# Shaping a minibinder against an Alicyclobacillus PABS domain protein

A tryptophan flanked by leucines and valines marks this site on a PABS domain-containing protein from Alicyclobacillus. The binder was a 71-residue, three-helix miniprotein.

Target: MSIGVGTGTALNSVRRHHEAAELYGVEIDEAVLNVAIHYFHAPNHREATYYVGDGFAYIRADLPFLYDLVFVDAYMRNAIYQPALDPHSLAPLKARLMPGGAIAYNLIGSNLRSGAIGTLIRAAKSQFTYVLDLPVGIPFSDQNRLVVFTDDEQVVKQWRSQLGQAPMLMWYERLTWPSRLRRI

Starting binder: MTEEERIRAAARRLMREEYGFGDEDEELIEAYIQRTLLYARLADAFMYAFFGNEEFREERRRRYRRRRRRR

A model of the two together, with the target as the first chain:
Amino acid sequence: MSIGVGTGTALNSVRRHHEAAELYGVEIDEAVLNVAIHYFHAPNHREATYYVGDGFAYIRADLPFLYDLVFVDAYMRNAIYQPALDPHSLAPLKARLMPGGAIAYNLIGSNLRSGAIGTLIRAAKSQFTYVLDLPVGIPFSDQNRLVVFTDDEQVVKQWRSQLGQAPMLMWYERLTWPSRLRRI
Amino acid sequence: MTEEERIRAAARRLMREEYGFGDEDEELIEAYIQRTLLYARLADAFMYAFFGNEEFREERRRRYRRRRRRR
């Protein structure tokens, strides 16, 4: 499941690496969803199930099933949707996971210790056995980062072992990104 | 069209037509494109790793179904 469809990147990646996966997306802005489907070639309405609405209200609904992976990409233009940073969102998110599942957060920031991001990360460390951070871009600036929450050691082992072989990475990214992945 | 060229074209369209950026914002549009491309590689690298051992994940799904979760 993707909370925030954005350009459809997460859903397209899941499908690329597991074509039989059941795809779900929640996007608050219907126009953004339409651009994702028609111009970014995100999965269409036959290939994924979409809801137009607040993804953080959606995860609190009485849902009939659980997800292997919840991807949070909740940026609206240049700002993150504030419920994504609310530590009270973590328990509802975790309640949507299958055993051995993971939550992956798209974040932009220079560090993970201060502000709303710091509060979220501290709460995640109290609720998940593993919190992993992969910052990319220019050090000491606001970097793109993927922060992953999981209780499953195999998620950690797979990311550590496979990152340097990921097919979409540039050769220098395959060489350098594995050393940037940290448990925090 | 390559995936990069498609992402560039779609990101430009999103910035101009949905977010209202104009010709004077070309540096911002290019910055958004570069972040989008970087993020596409970052997310894909994780998905590759997460789904890279399908046999392991299939076995975990079988175990879960056998235990019959009720929620």
């Amino acid at each position: 499941m993707s909370i925030g469809v954005g350009t459809g990147t997460a859903l397209n990646s899941v499908r690329r690496h597991h074509e039989a996966a059941e795809l779900y997306g929640v996007e608050i802005d219907e126009a953004v969803l339409n651009v994702a489907i028609h111009y970014f070639h995100a999965p269409n309405h036959r290939e994924a199930t979409y809801y137009v609405g607040d993804g953080f209200a959606y995860i609190r609904a009485d849902l009939p099933f659980l997800y292997d992976l919840v991807f949070v990409d909740a940026y609206m233009r240049n700002a993150i949707y504030q419920p994504a940073l609310d530590p009270h969102s973590l328990a509802p998110l975790k309640a949507r996971l299958m055993p051995g599942g993971a939550i992956a957060y798209n974040l932009i920031g220079s560090n993970l210790r201060s502000g709303a991001i710091g509060t979220l990360i501290r709460a995640a460390k109290s609720q998940f056995t593993y919190v992993l951070d992969l910052p990319v871009g220019i050090p000491f600036s606001d970097q793109n980062r993927l922060v992953v929450f999981t209780d499953d050691e195999q998620v950690v082992k797979q990311w550590r072992s496979q990152l340097g072989q990921a097919p979409m990475l540039m050769w220098y990214e395959r060489l350098t990104w594995p050393s940037r992945l940290r448990r925090i | 069209m390559t995936e990069e060229e498609r992402i560039r074209a779609a990101a430009r369209r999103l910035m101009r037509e949905e977010y209202g950026f104009g010709d004077e914002d070309e540096e911002l549009i290019e910055a958004y494109i570069q972040r989008t491309l970087l993020y596409a590689r970052l997310a894909d690298a994780f998905m590759y790793a997460f789904f890279g051992n399908e046999e392991f994940r299939e076995e975990r799904r079988r175990r879960y179904r056998r235990r019959r979760r009720r929620r």

Nothing was measured at the bench: the structures and the effect of every variant came from computational prediction.

The binder's second helix lay across the site, reaching target W159 and, on another helix, S13, R16 and H17. Its first helix met target Y39 and F40, and its third ran past D68 and D152. Each variant was built on the best design so far, the reference, and compared with it. All mutations are in the binder.

## D44S/Y48R/E54D

This variant was expected to leave affinity about unchanged. In helix 2, S44 traded aspartate's salt bridge to target R16 for a hydrogen bond and still bonded to H17. R48 took the tyrosine's place against target H17 and P167 and hydrogen-bonded to Q162, while D54 in helix 3 preserved the bond to H18. The starting design remained the reference.

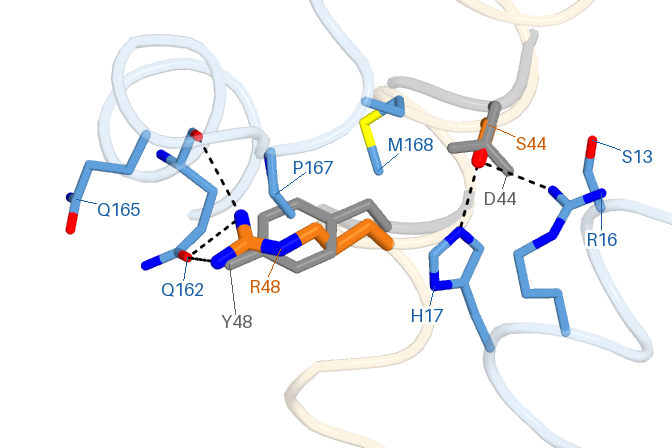
Y48R and D44S near target R16, H17 and Q162, with old side chains in gray, new ones in orange and target residues in blue. The close-ups each come from a single predicted structure, whose polar contacts are dashed; some don't hold up in repeat predictions, and the text doesn't count them.

## L14Y/N53D

Together these mutations were expected to enhance affinity, and they became the reference. In helix 1, L14 had rested on target V35 and F40; tyrosine kept both and also reached Y39. Loop residue D53 made no steady contact, so the broader aromatic packing is the likelier explanation, although it was not isolated.

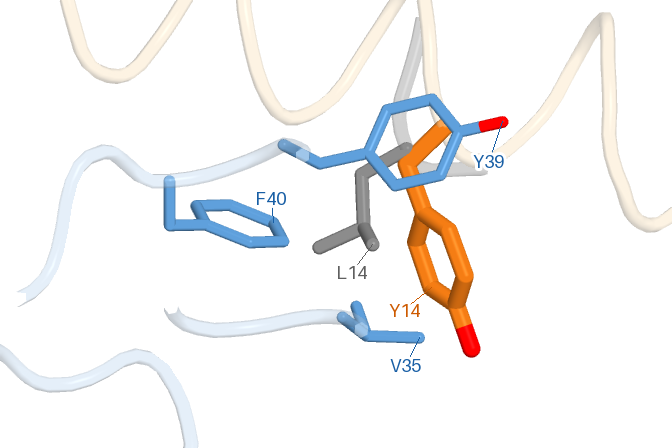
L14Y against target V35, Y39 and F40, with the old binder laid onto the new pose.

## F51P/R71N

The prediction here was for reduced affinity. F51, at the end of helix 2, had covered target V14, H18 and L69. Proline left that patch for Q154, V155 and Q158, and may also have distorted the helix. The terminal residue hardly engaged the target in either form. Neither mutation was kept.

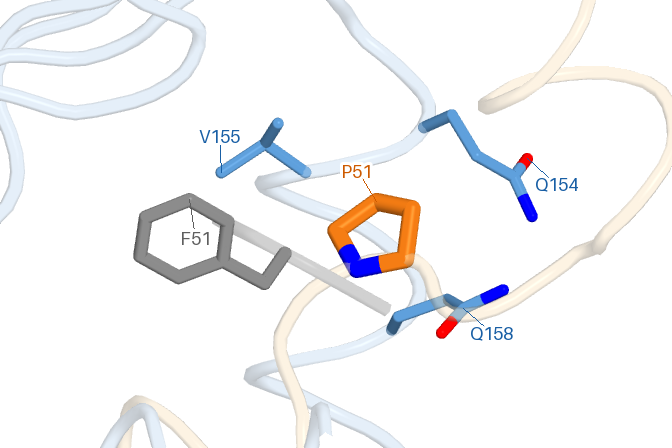
F51P beside target Q154, V155 and Q158, with the old binder superposed on the new pose.

## R6V/F46Y/A49R

This combination was expected to reduce affinity and was dropped. F46 had occupied a hydrophobic pocket lined by target L69, L146, V148 and W159. Tyrosine lost W159 and brought a hydroxyl into greasy surroundings, a plausible cost. R49 also gave up W159, leaning on target Q162, and V6 in helix 1 largely withdrew from H41.

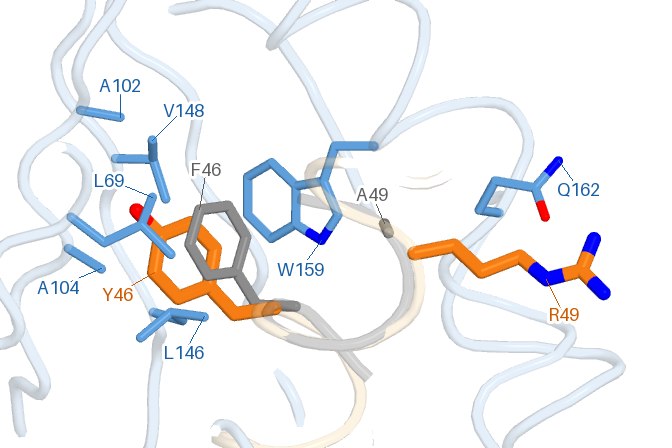
F46Y and A49R near target L69, L146, W159 and Q162.

## A11S/A49G/Y64L

No real change in affinity was expected, and the reference stood. S11 only grazed target F40, while G49 lost its contact with W159 but retained a backbone hydrogen bond to Q158. In helix 3, L64 abandoned the tyrosine's contacts with target P99, G100 and D152, which therefore looked dispensable here.

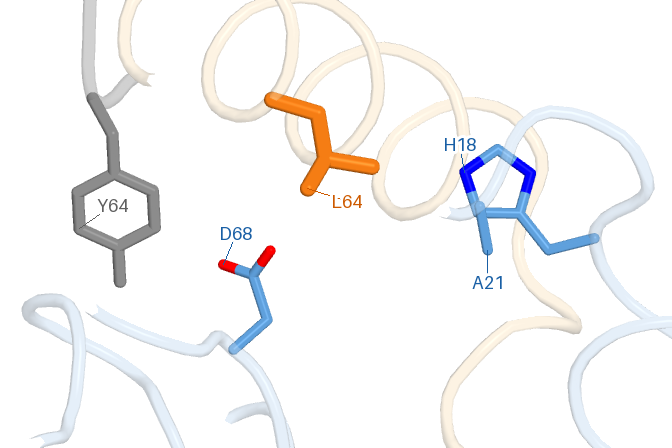
Y64L with target H18, A21 and D68, the old binder overlaid on the new pose.

## A40R/R57E

Affinity was expected to fall with this pair, which was discarded. Replacing the small A40 in helix 2 put a positive charge close to target R16, probably causing repulsion. In helix 3, E57 lost the arginine's hydrogen bond to the target H17 backbone and most of its contact with H18. Either change could have been responsible.

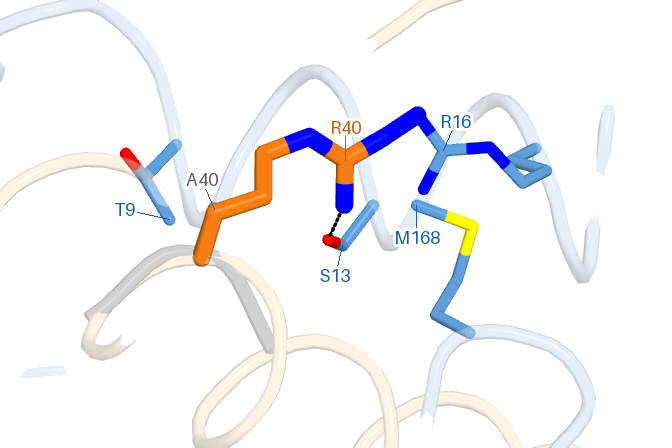
A40R among target T9, S13, R16 and M168.

## A11M/D44T

These substitutions were expected to reduce affinity and were not retained. M11 met target F40 just as alanine had. T44 hydrogen-bonded to target S13 and R16 but lost the salt bridge and the bond to H17. Since serine had been tolerated in another combination, lost charge seems an incomplete explanation; threonine's branching or methionine's bulk may have mattered.

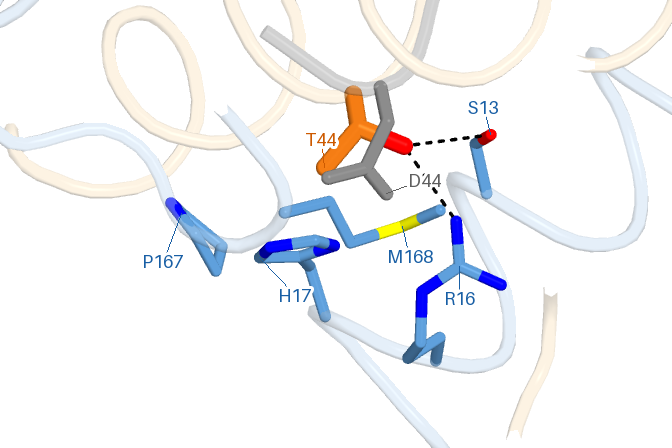
D44T facing target S13, R16, H17 and M168.

## A11S/A45S

The two serines were expected to enhance affinity and entered the reference. S11 again loosened contact with target F40. In helix 2, position 45 exchanged contact with target L169 for a backbone hydrogen bond to W159, and binder D53 gained a bond to target Q158. A11S had already appeared in a neutral variant, which hints that S45 helped, perhaps by reseating the helix.

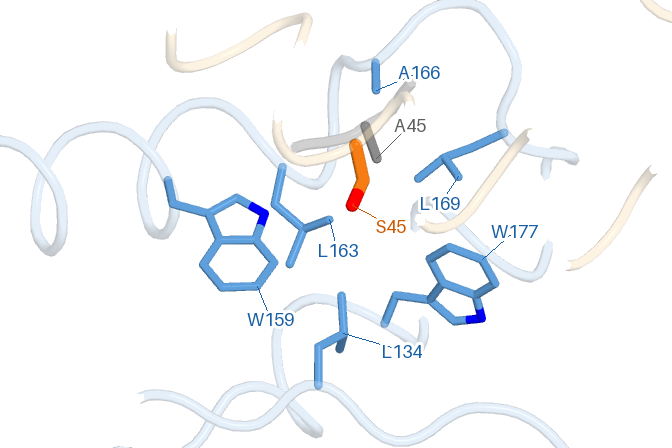
A45S near target W159, L169 and W177.

## Y14L/S45A

Restoring these two original residues was expected to reduce affinity, so Y14 and S45 stayed. L14 touched only target V35, losing Y39 and F40, and A45 returned to L169 without the bond to W159. This supported the earlier readings without separating the two positions.

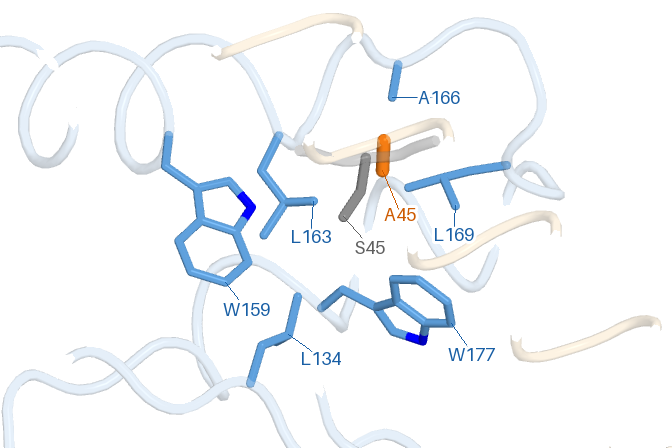
S45A near target W159, L169 and W177.

## Y39Q/M47A

A reduction in affinity was expected for this variant, and it was set aside. Both mutations removed bulk from helix 2. Binder Y39 had lain against target T9, F71 and N106 and hydrogen-bonded to D73, whereas glutamine merely brushed N144. M47 had spanned target A10, S13, V14, L69 and F71; alanine reached only S13, probably leaving a hydrophobic hollow unfilled.

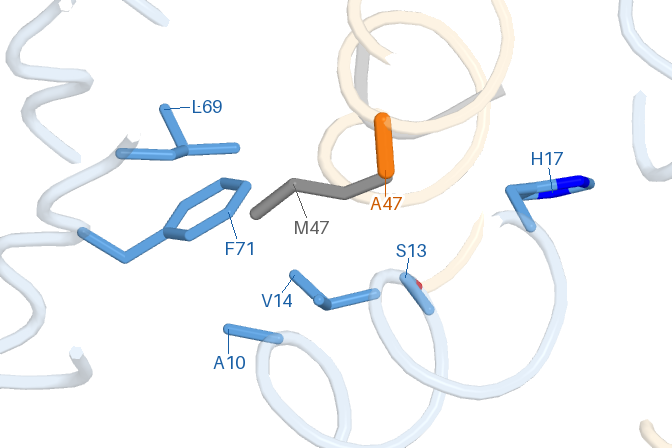
M47A with target A10, S13, V14, L69 and F71.

## R6K/F50L

Expected affinity held roughly steady, and the reference was unchanged. K6 let go of target H41. Late in helix 2, L50 kept the phenylalanine's contact with target V155 and exchanged D68 for L69, suggesting that an aliphatic side chain could serve as well as a ring.

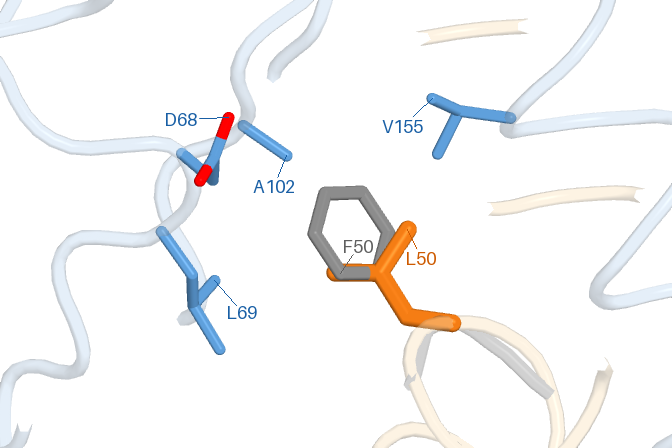
F50L beside target D68, L69 and V155.

## A10V/D44S

This pair was expected to reduce affinity sharply and was rejected. S44 still hydrogen-bonded to target H17 but lost its links to S13 and R16. V10 added target Y39 to its contact with F40, while binder R13 lost H38 and Y39, and binder E3 lost R16. Because D44S had earlier been tolerated, valine may have displaced helix 1, or the serine depended on its context.

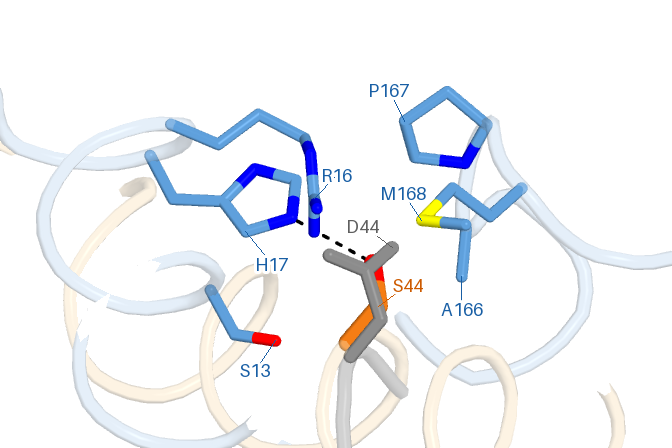
D44S facing target S13, R16, H17 and M168.

## R13K/Y14F

These conservative helix 1 mutations left expected affinity much the same and were not adopted. K13 stayed against target Y39 but lost the hydrogen bond to the H38 backbone. F14 reproduced the contacts with target V35, Y39 and F40, implying that the ring mattered more than the hydroxyl.

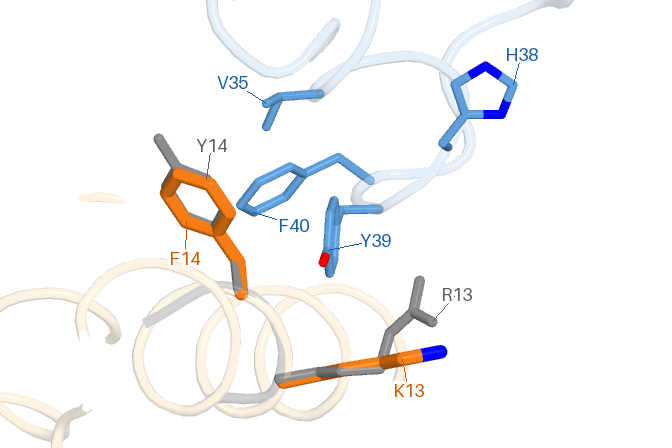
Y14F and R13K along target V35, H38, Y39 and F40.

## Y14D/D53S/Y64K

This variant was expected to reduce affinity and went no further. D14, short and charged, left target V35, Y39 and F40 entirely. S53 touched target Q158 without hydrogen-bonding to it, and K64 found no steady partner. With Y64 already replaced once in a neutral variant, losing the ring at position 14 was the leading suspect.

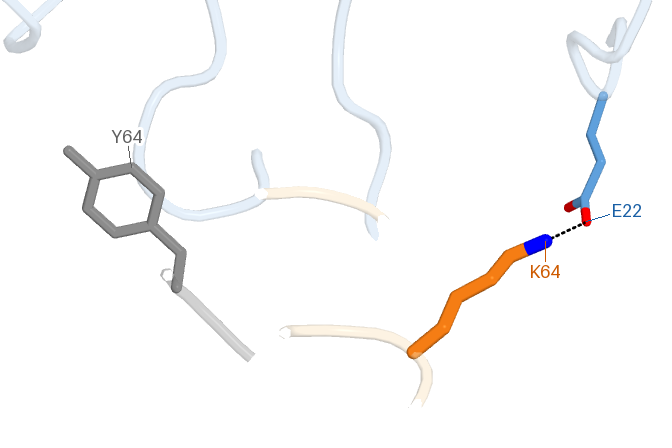
Y64K and target E22, with the old binder laid onto the new pose.

## R35L/F46L/F50I

Little difference in affinity was expected, so the reference remained. In helix 2, L46 still contacted target L69, L146, V148 and W159, giving up V155. I50 only skimmed target V155, and L35, replacing an unengaged arginine, grazed N144. The pocket around position 46 apparently accepted a smaller hydrophobic residue.

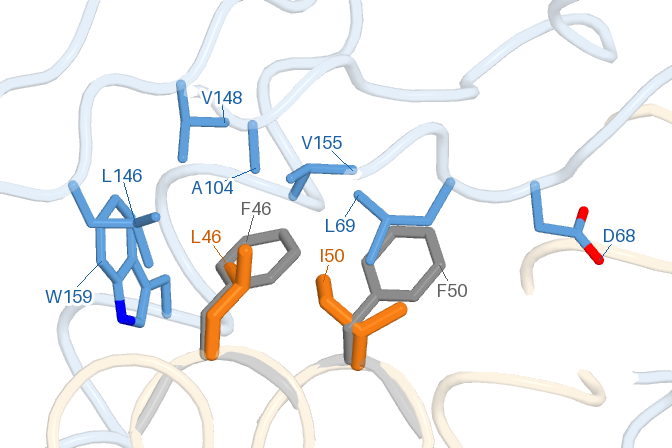
F46L and F50I among target L69, L146, V148, V155 and W159.

## E4Y/L38K/R60E

The expectation was reduced affinity, and none of these was kept. In helix 2, L38 had nestled against target V136, N144 and W177; lysine held only V136, bonding to its backbone. In helix 3, E60 forfeited the salt bridge to target D152 and the bond to the G100 backbone. Both losses were plausible causes, whereas position 4 never engaged the target.

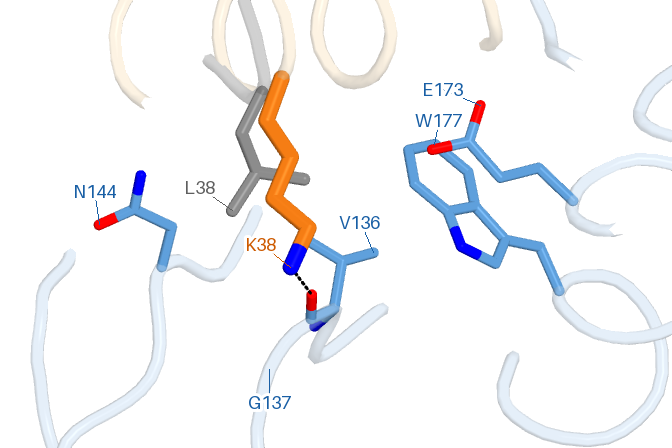
L38K near target V136, N144 and W177.

## Y39Q/F46I/Y48F

This set was expected to enhance affinity and became the reference. Binder Q39 had no steady contact, I46 retained only target L146 and W159, and F48 matched the tyrosine's contacts with H17, Q162, Q165, A166 and P167. Those changes do not explain the gain, though helix 2 may have settled differently: binder Y32, A40 and A43 newly met target F40, T9 and A10, respectively. Y39Q's acceptance here also pointed to M47A as the earlier problem.

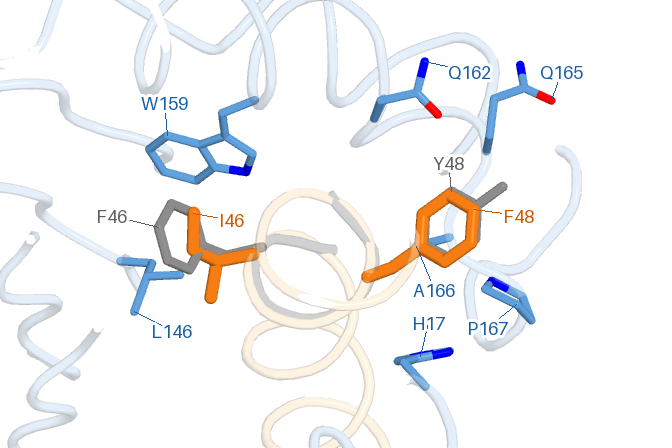
Y48F and F46I with target H17, L146, W159, Q162 and P167.

## D44Y/F51Y/R63L

A large reduction in affinity was expected, and the reference was retained. Y44 lay against target S13, R16, P167 and M168 but lost the aspartate's salt bridge and hydrogen bonds, suggesting that a bulky ring suited this polar spot poorly. Y51 also lost target L69, and L63 in helix 3 broke a salt bridge to D152, so the cost may have been shared.

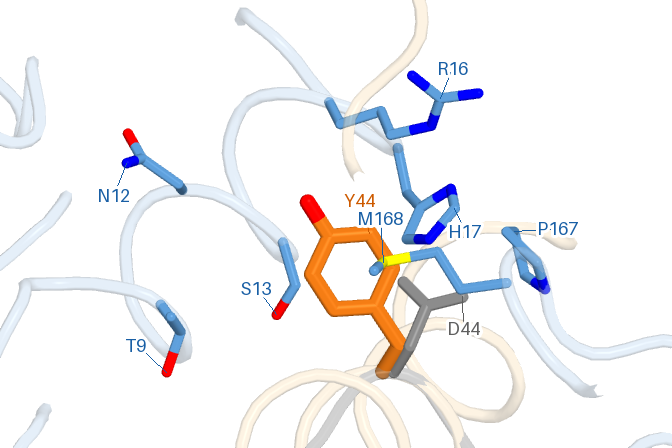
D44Y among target S13, R16, H17 and M168.

## The resulting design

The best design carried A11S/L14Y/Y39Q/A45S/F46I/Y48F/N53D. It was expected to bind much more strongly than the starting binder, and its interface was predicted with confidence.

Final binder: MTEEERIRAASRRYMREEYGFGDEDEELIEAYIQRTLLQARLADSIMFAFFGDEEFREERRRRYRRRRRRR

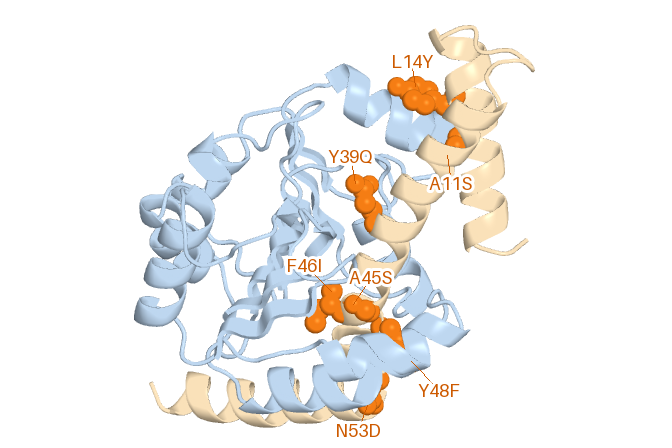
The final complex, with the target in pale blue, the binder in pale orange and side chains that differ from the start as orange spheres.

## What the predictions favor

Mutations always came in groups, so these preferences are inferences. Helix 2 carried most of the interface. The predictions favored a hydrophobic residue at binder position 46 against target L146 and W159, methionine at 47 over V14, L69 and F71, and phenylalanine at 51 beside V14 and H18. Leucine suited position 38 near target W177, serine suited 45 beside W159, and phenylalanine fitted 48 between H17 and P167. Aspartate was the safest choice at 44, engaging target S13, R16 and H17, although serine passed in one setting.

In helix 1, the predictions favored an aromatic ring at position 14 over target V35, Y39 and F40, with a small residue at 10. In helix 3, they favored keeping arginines at 57, near target H18, and at 60 and 63, near the acidic D152. Binder positions 39, 50 and 64 appeared more forgiving.

The changes to avoid, each seen in a variant with lower predicted affinity, were a positive charge at 40 beside target R16, a bulky ring at 44, a hydroxyl in the pocket at 46, truncation at 47, proline at 51, and charged residues in place of the hydrophobic contacts at 14 and 38.